User: A proline sits at the end of a strand in this site, with loops and helices making up more of the surface nearby. How does a nanobody hold on to it? The target is a DUF5611 domain-containing protein from Thermoplasmata.

Target sequence: MREYKIKKGHNVDLQDLVHKYFGVKGDVEKGFKFNAGAIGIVFIQKKGSSLFIDVEPSREKCSDFSVIRKWNDFLFEATGKTAKERKKELTKI

Starting nanobody: QVQLVESGGGLVQAGDSLRLSCAASGRTSIIYFMAWFRQAPGKEREFVAAIRWSGSNTYYADSVRGRFTISKDNAKNTVNLRMNSLKSEDTAIYYCAALLYYDFISWYRAKAYDYWGQGTQVTVSS

The two are predicted to dock like this:
Amino acid sequence: MREYKIKKGHNVDLQDLVHKYFGVKGDVEKGFKFNAGAIGIVFIQKKGSSLFIDVEPSREKCSDFSVIRKWNDFLFEATGKTAKERKKELTKI
Amino acid sequence: QVQLVESGGGLVQAGDSLRLSCAASGRTSIIYFMAWFRQAPGKEREFVAAIRWSGSNTYYADSVRGRFTISKDNAKNTVNLRMNSLKSEDTAIYYCAALLYYDFISWYRAKAYDYWGQGTQVTVSS
Repeated sequence: MREYKIKKGHNVDLQDLVHKYFGVKGDVEKGFKFNAGAIGIVFIQKKGSSLFIDVEPSREKCSDFSVIRKWNDFLFEATGKTAKERKKELTKI
Repeated sequence: QVQLVESGGGLVQAGDSLRLSCAASGRTSIIYFMAWFRQAPGKEREFVAAIRWSGSNTYYADSVRGRFTISKDNAKNTVNLRMNSLKSEDTAIYYCAALLYYDFISWYRAKAYDYWGQGTQVTVSS
């Protein structure tokens, strides 16, 4: 489970965003799991200004870099933060 | 921020078993995956096995599936690789690695791993 802090002032309808990227509907406040194909099984939950995500990766290797870009684009739209910013925050004391 | 130290390598005969261990220290709570990679002379470093640090899911290269078992002990901050039915093709330097940031295809790619141990030699004689 990873916590992603949402950028201050960043406001997005997370349910619409999940539907846009993955074609699924669910209660993001209660949290739900969905199959994201080559990404794997995703759990997602919004709690206040934080986004909690767990990914059970697919056991099959994927060489399609567009799927990586799709995932990073989704996280950028959901949080307002780039992959570099999210990684830096993870390692911050 | 994370240090990894491998142990348990050595010289064994084909068909033997061997157990590698990796001790993790530092900020181990930020680890997402622990993995073993190996590198034979003249070859690129290749994925062997990975385990989710906060779960129980395991991932294996096809060449070792059914013979190797990755496991962890979070209380001791260790990851183990039990290698059964060893073959001469398993001869390599084995590296422990830790991945902090997951993108979904990273578990098999060496470039995705942020911290590495020094490696331990495994030699399988026929």

Model: That proline is the target's P57, and the nanobody's F33, Y59 and Y102 lie against it. Numbering runs sequentially along each chain, without an antibody scheme, and mutations are always in the nanobody. All structures and binding effects here are computed by a model, not measured. Each variant is compared with the template, the best design so far.

User: Take R to K at position 27 with Y to I at position 108. R27, in CDR1, hydrogen-bonds to the target backbone at T91 and K92. Y108, in CDR3, rests on the target's K61 and bonds to its C62 backbone.

Model: The pair is predicted to diminish binding. The model cannot place this variant reliably, so its contacts are unknown. Lysine may bridge backbone carbonyls less well than arginine, and isoleucine lacks both ring and hydroxyl.

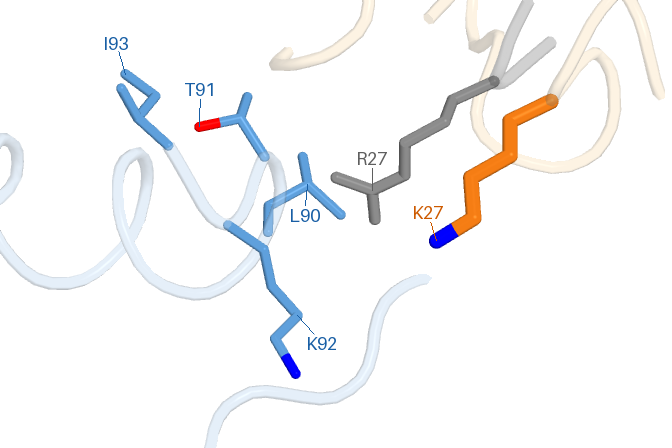
R to K at position 27 near target T91 and K92, with the old side chain gray, the new one orange and target residues blue. These views use one predicted model apiece and draw its polar contacts as dashes; only those that persist from model to model count as bonds in the text.

User: What about N to R at position 57 and Y to I at position 102? N57, in CDR2, hydrogen-bonds to the target's E56, while Y102, in CDR3, covers its V55 and P57.

Model: The modelled interface improves, and this becomes the template. R57 forms a salt bridge with the target's E56, and I102 now touches its R2. The charge pair plausibly outweighs repulsion from the target's nearby R59, though either mutation could be responsible.

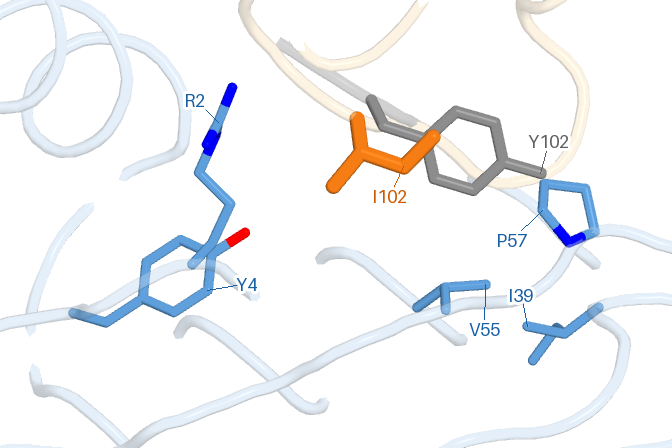
Y to I at position 102, with target R2, V55 and P57.

User: And F to Y at position 33 with Y to G at position 59? Both rings touch the target's P57, and Y59 also bonds to that backbone and lies along its R59.

Model: Predicted binding falls sharply, with no trustworthy arrangement to inspect. Aromatic rings stack well on proline, so removing one is a likely cause, but the added hydroxyl at 33 may contribute.

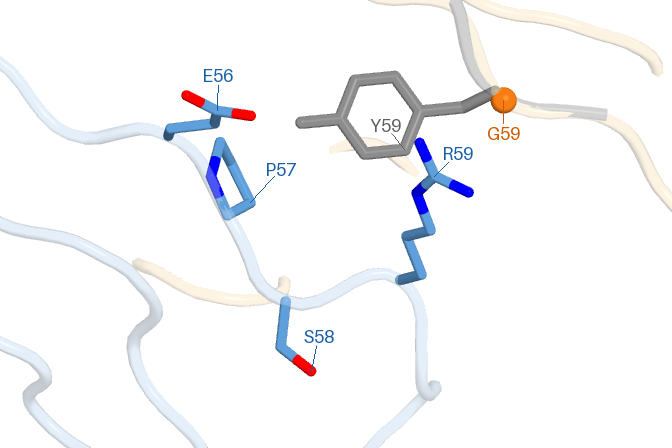
Y to G at position 59, with target P57 and R59.

User: Suppose I to V at position 31 and W to Y at position 107. I31 grazes the target's R2, while W107 spans its P57, R59 and K61 and bonds to the S58 backbone.

Model: The modelled interface is about as good as before, so the template stays. V31 remains peripheral. Y107 keeps the target's P57 and bonds to the backbone of S58 and R59, perhaps offsetting its smaller footprint and the loss of the nanobody's Y59 hydrogen bond.

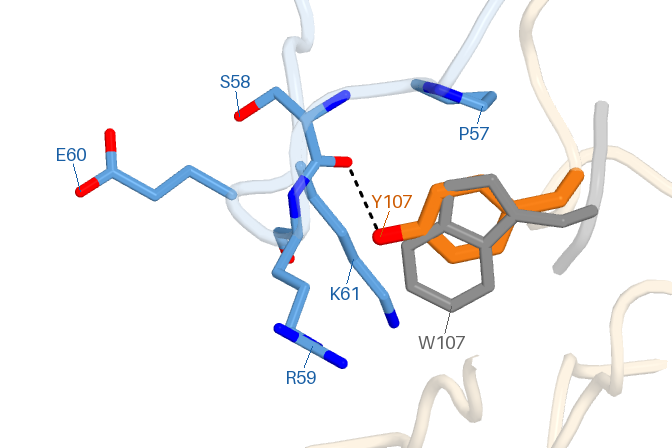
W to Y at position 107, with target P57, S58, R59 and K61.

User: How about F to E at position 33 and R to N at position 52? F33 touches the target's P57, and R52 makes a salt bridge with its D54 and a bond to the V55 backbone.

Model: This is predicted to diminish binding greatly, and no credible complex emerges. Losing a positive charge while adding a negative one probably suits the target's acidic D54 and E56 poorly.

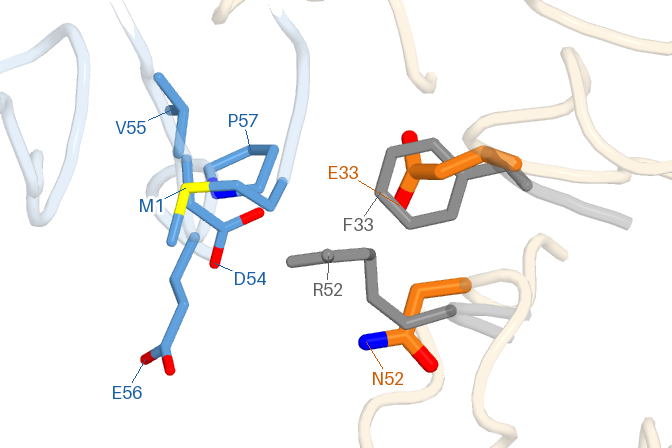
R to N at position 52 and F to E at position 33, with target D54, V55 and P57.

User: What of Y to W at position 59 and L to F at position 100? Y59 bonds to the target's P57 backbone, and L100 uses its own backbone to bond to the target's R2.

Model: The modelled interface deteriorates. F100 keeps its bond and reaches the target's T91. W59 still lies on the target's P57 and R59 but makes no hydrogen bond, hinting that tyrosine's hydroxyl matters.

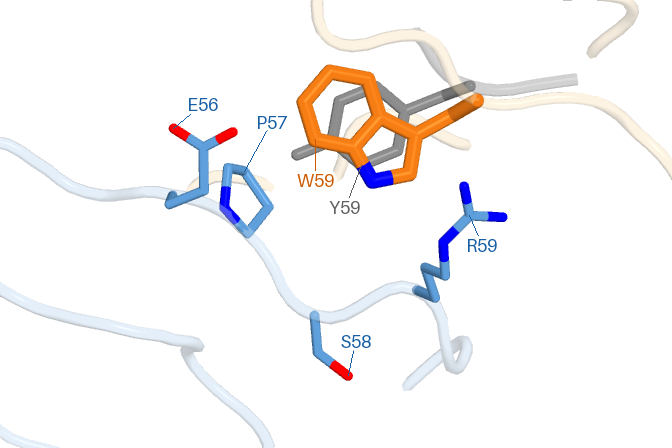
Y to W at position 59, with target P57 and R59.

User: Consider I to R at position 30 with Y to S at position 108. The I30 backbone bonds to the target's R2, and Y108 contacts its K61 and C62.

Model: Weaker binding is predicted. R30 touches the target's L90 but gives up R2, and S108 keeps K61 without the C62 bond. The nanobody's T58 also loses its bond to the target's R59. These missing hydrogen bonds may explain the decline.

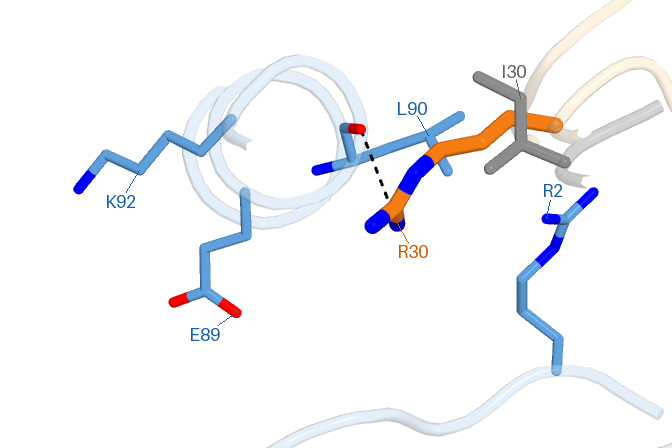
I to R at position 30, with target R2 and L90.

User: And I to L at position 31 with Y to F at position 32? I31 skims the target's R2. Y32 leans on R2 and bonds to the target's D54 and V55 backbone.

Model: Predicted binding hardly changes, and the template stands. L31 stays marginal, while F32 only brushes the target's R2, V55 and P57. The hydroxyl seems dispensable, although a new contact between the nanobody's D103 and the target's I68 may compensate.

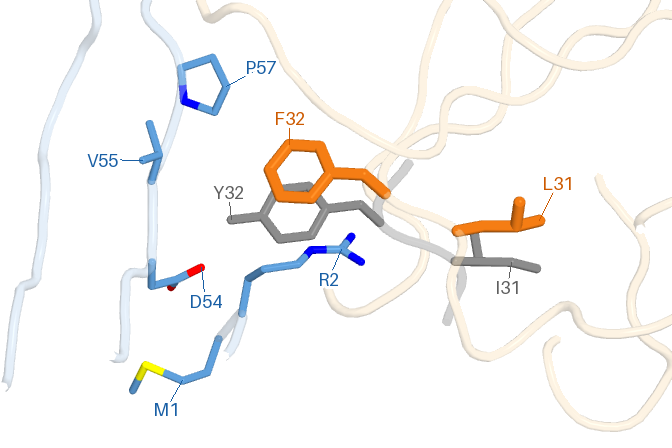
Y to F at position 32 and I to L at position 31, with target R2, D54 and V55.

User: What happens with Y to R at position 32 and R to Y at position 57? Y32 contacts the target's R2, D54 and V55, and R57 pairs with its E56.

Model: The modelled interface deteriorates badly, leaving the placement uncertain. Tyrosine cannot form the salt bridge, and arginine at 32 might be repelled by the target's R2.

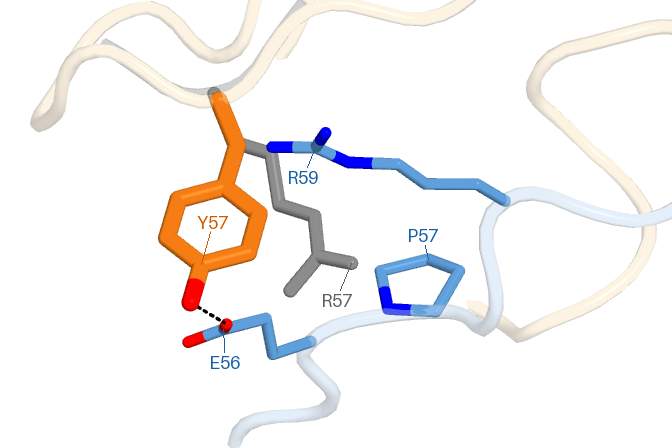
R to Y at position 57, with target E56 and R59.

User: Try Y to V at position 59 and Y to Q at position 108. These tyrosines bond to the target backbone at P57 and C62, respectively.

Model: Together they are predicted to diminish binding. There is no dependable structure, but removing both rings probably leaves the target's proline and following loop poorly covered.

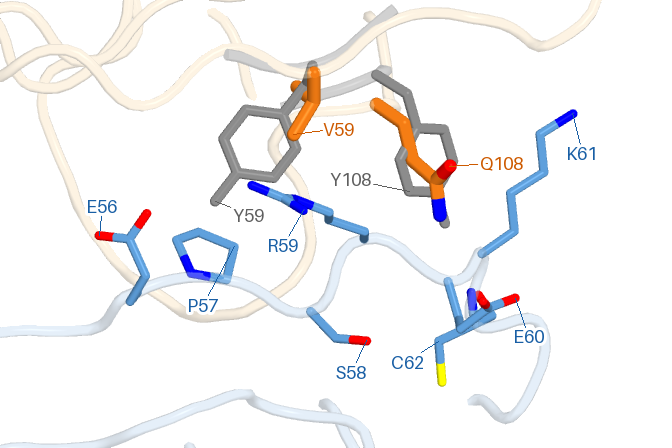
Y to Q at position 108 and Y to V at position 59, with target P57, R59, K61 and C62.

User: What about T to Y at position 58 and D to N at position 114? The T58 backbone bonds to the target's R59, and D114 forms a salt bridge with its K87.

Model: Predicted binding drops. Y58 preserves the backbone bond, whereas N114 makes no lasting contact. The lost charge pair is the more visible suspect, though the bulk at 58 is not tested separately.

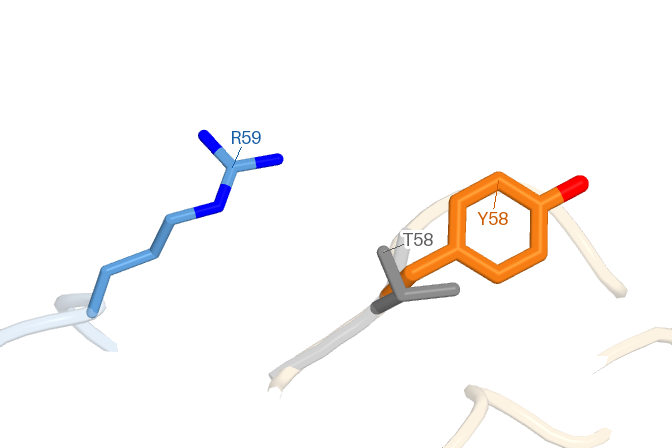
T to Y at position 58, with target R59.

User: And Y to I at position 32 with R to S at position 52? Both old residues bond to the target's D54 and V55 backbone.

Model: Here the modelled interface deteriorates. I32 touches only the target's R2, and S52 has no stable partner. With neither residue holding D54 or V55, that strand probably loses its anchoring.

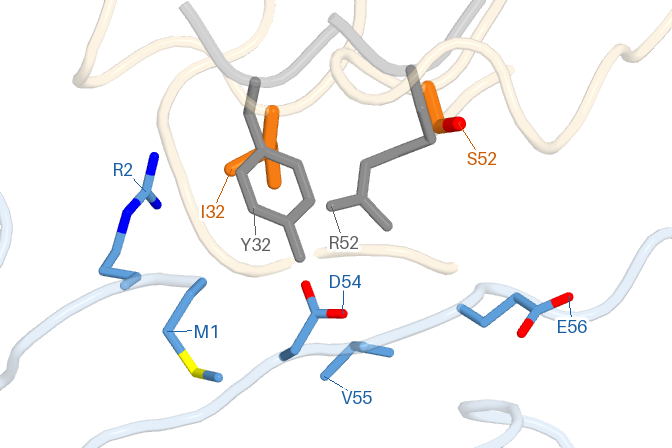
Y to I at position 32 and R to S at position 52, with target R2, D54 and V55.

User: Take Y to E at position 32 and R to H at position 57. Y32 sits by the target's R2, D54 and V55, and R57 bridges to its E56.

Model: This variant is predicted to diminish binding. E32 gains a salt bridge with the target's R2 but drops the strand bonds, and the nanobody's I30 loses its R2 bond. H57 reaches the target's E56 with an ordinary hydrogen bond. The new charge pair apparently cannot repay those losses.

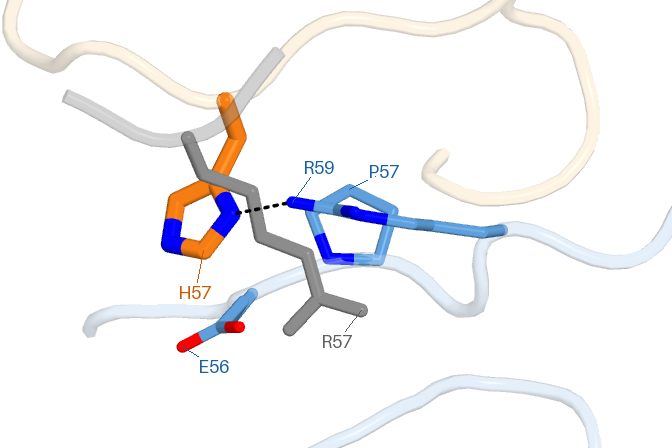
R to H at position 57, with target E56 and R59.

User: How do Y to F at position 101 and Y to W at position 108 fare? Y101 bonds to the target's R86 and lies along its K87 and L90. Y108 contacts the target's K61 and C62 backbone.

Model: They are predicted to boost binding greatly, giving a new template. F101 settles against the target's K87, L90 and T91, and W108 covers K61 and C62. The nanobody's R27 and I30 gain contact with the target's L90, while D114 loses its salt bridge. Closer nonpolar contact along the helix may outweigh the polar bonds surrendered.

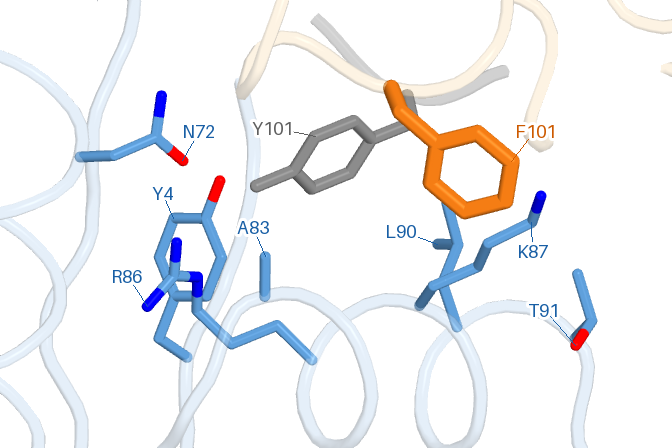
Y to F at position 101, with target R86, K87, L90 and T91.

User: What of R to S at position 57 and F to N at position 104? R57 pairs with the target's E56, and F104 rests on its I68.

Model: The modelled interface deteriorates. S57 keeps only a hydrogen bond to the target's E56, and N104 has no persistent contact. Giving up a salt bridge and a hydrophobic contact likely costs more than gains elsewhere return.

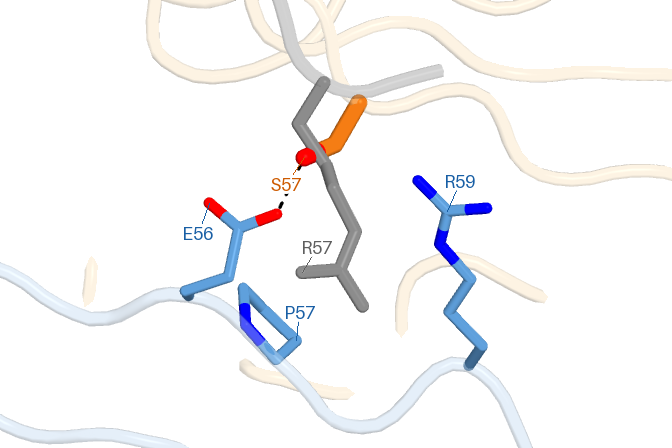
R to S at position 57, with target E56 and R59.

User: Suppose R to D at position 27 and Y to L at position 32. R27 now bonds to the target backbone from L90 to K92, and Y32 contacts its R2, D54 and V55.

Model: A large loss of binding is predicted. D27 disengages, and L32 retains only the target's R2. Aspartate cannot donate hydrogen bonds to backbone carbonyls, so CDR1 probably loses its hold on the helix end as well as the strand.

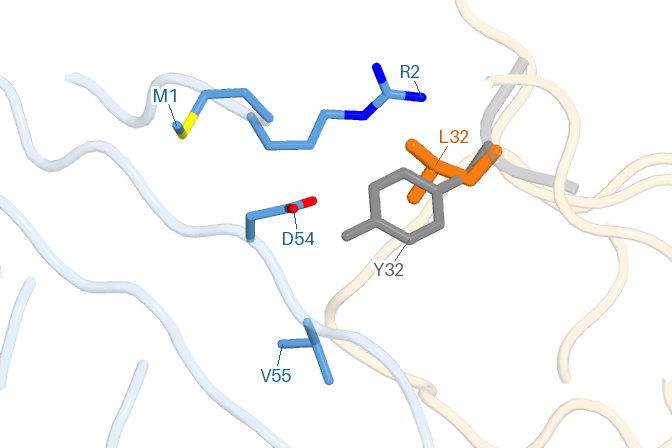
Y to L at position 32, with target R2, D54 and V55.

User: And R to K at position 52 with L to I at position 100? R52 engages the target's D54 and V55, and the L100 backbone bonds to its R2.

Model: The pair is predicted to boost binding and becomes the template. K52 preserves arginine's interactions, while I100 keeps its bond and adds the target's L90. The nanobody's F101 shifts toward the target's A83 and R86, and its Q1 bonds to the T91 backbone. A better fit against the helix is plausible, but neither mutation is isolated.

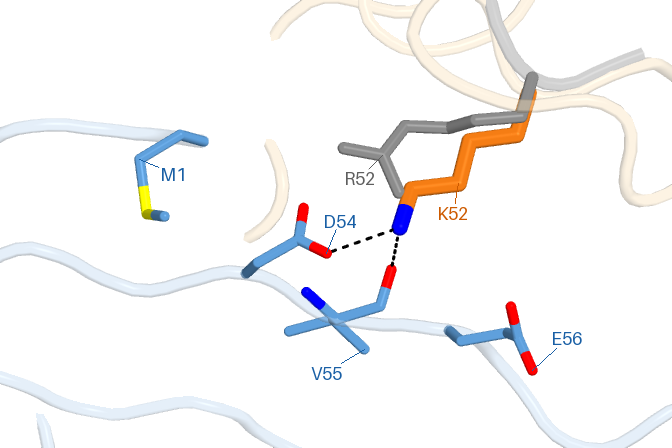
R to K at position 52, with target D54 and V55.

User: What about I to Y at position 30 and I to F at position 105? I30 contacts the target's R2 and L90, and I105 lies on its V55 and P57.

Model: Predicted binding weakens. F105 reaches further, to the target's I39 and W71, but the nanobody's Y30, R27 and I100 all lose contact with the target's L90. The larger rings may push the nanobody off that helix.

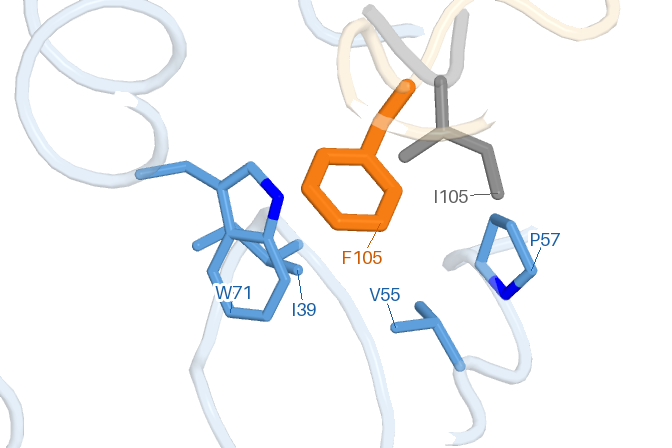
I to F at position 105, with target I39, V55, P57 and W71.

User: Consider Y to F at position 32 and W to Y at position 108. Y32 bonds to the target's D54 and V55, and W108 covers its K61 and C62.

Model: The modelled interface holds about level, so the template stays. F32 leans on the target's V55, and Y108 regains the C62 backbone bond. Since F32 also appears in an earlier neutral variant, tyrosine and tryptophan seem comparable at 108. That points indirectly to F101 as the source of the earlier large gain.

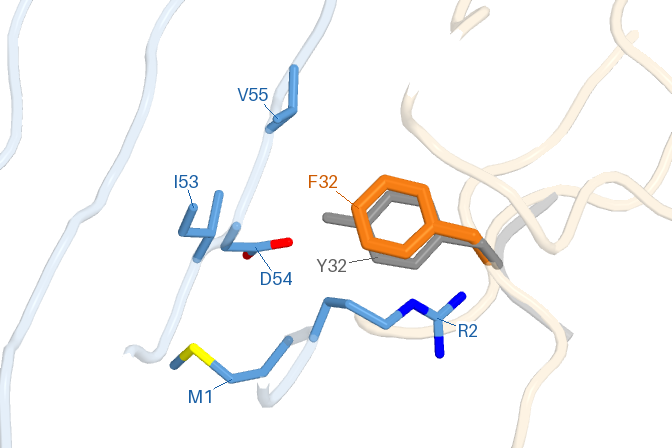
Y to F at position 32, with target D54 and V55.

User: Which design is best overall?

Model: The template carrying R57, I102, F101, W108, K52 and I100. It has a confidently modelled interface and is predicted to bind far better than the start.

Final nanobody: QVQLVESGGGLVQAGDSLRLSCAASGRTSIIYFMAWFRQAPGKEREFVAAIKWSGSRTYYADSVRGRFTISKDNAKNTVNLRMNSLKSEDTAIYYCAALIFIDFISWWRAKAYDYWGQGTQVTVSS

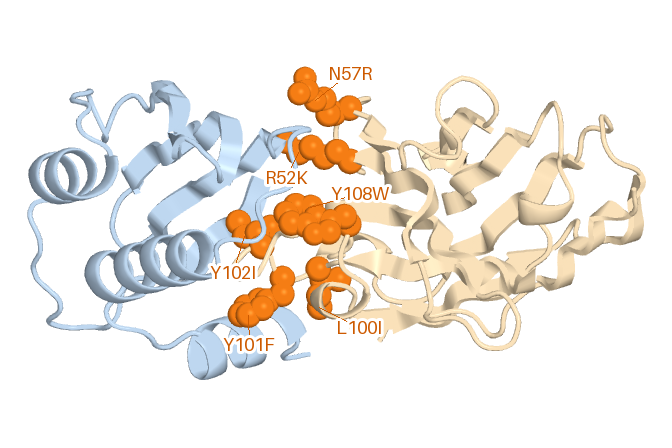
The whole final complex, with the target pale blue, the nanobody pale orange and side chains that differ from the start as orange spheres.

User: What does this target want from a binder?

Model: Because the mutations come in pairs, each preference is an inference. Along the target's strand, the predictions favor positive charges: lysine or arginine at nanobody position 52 for D54, and arginine at 57 for E56. Around the target's P57 and the following loop, they favor F33, Y59, and tyrosine or tryptophan at 107 and 108. Position 32 suits tyrosine or phenylalanine, while 31 tolerates valine or leucine.

Toward the target's helices, the predictions favor nonpolar I30, I100, F101 and F104, with I102 and I105 against the strands and R27 bonding to the helix end. They disfavor acids at 27, 32 or 33, uncharged residues at 52 or 57, and loss of the rings at 32, 59 or 108. Neutralizing D114, or enlarging 30 and 105 together, also looks best avoided.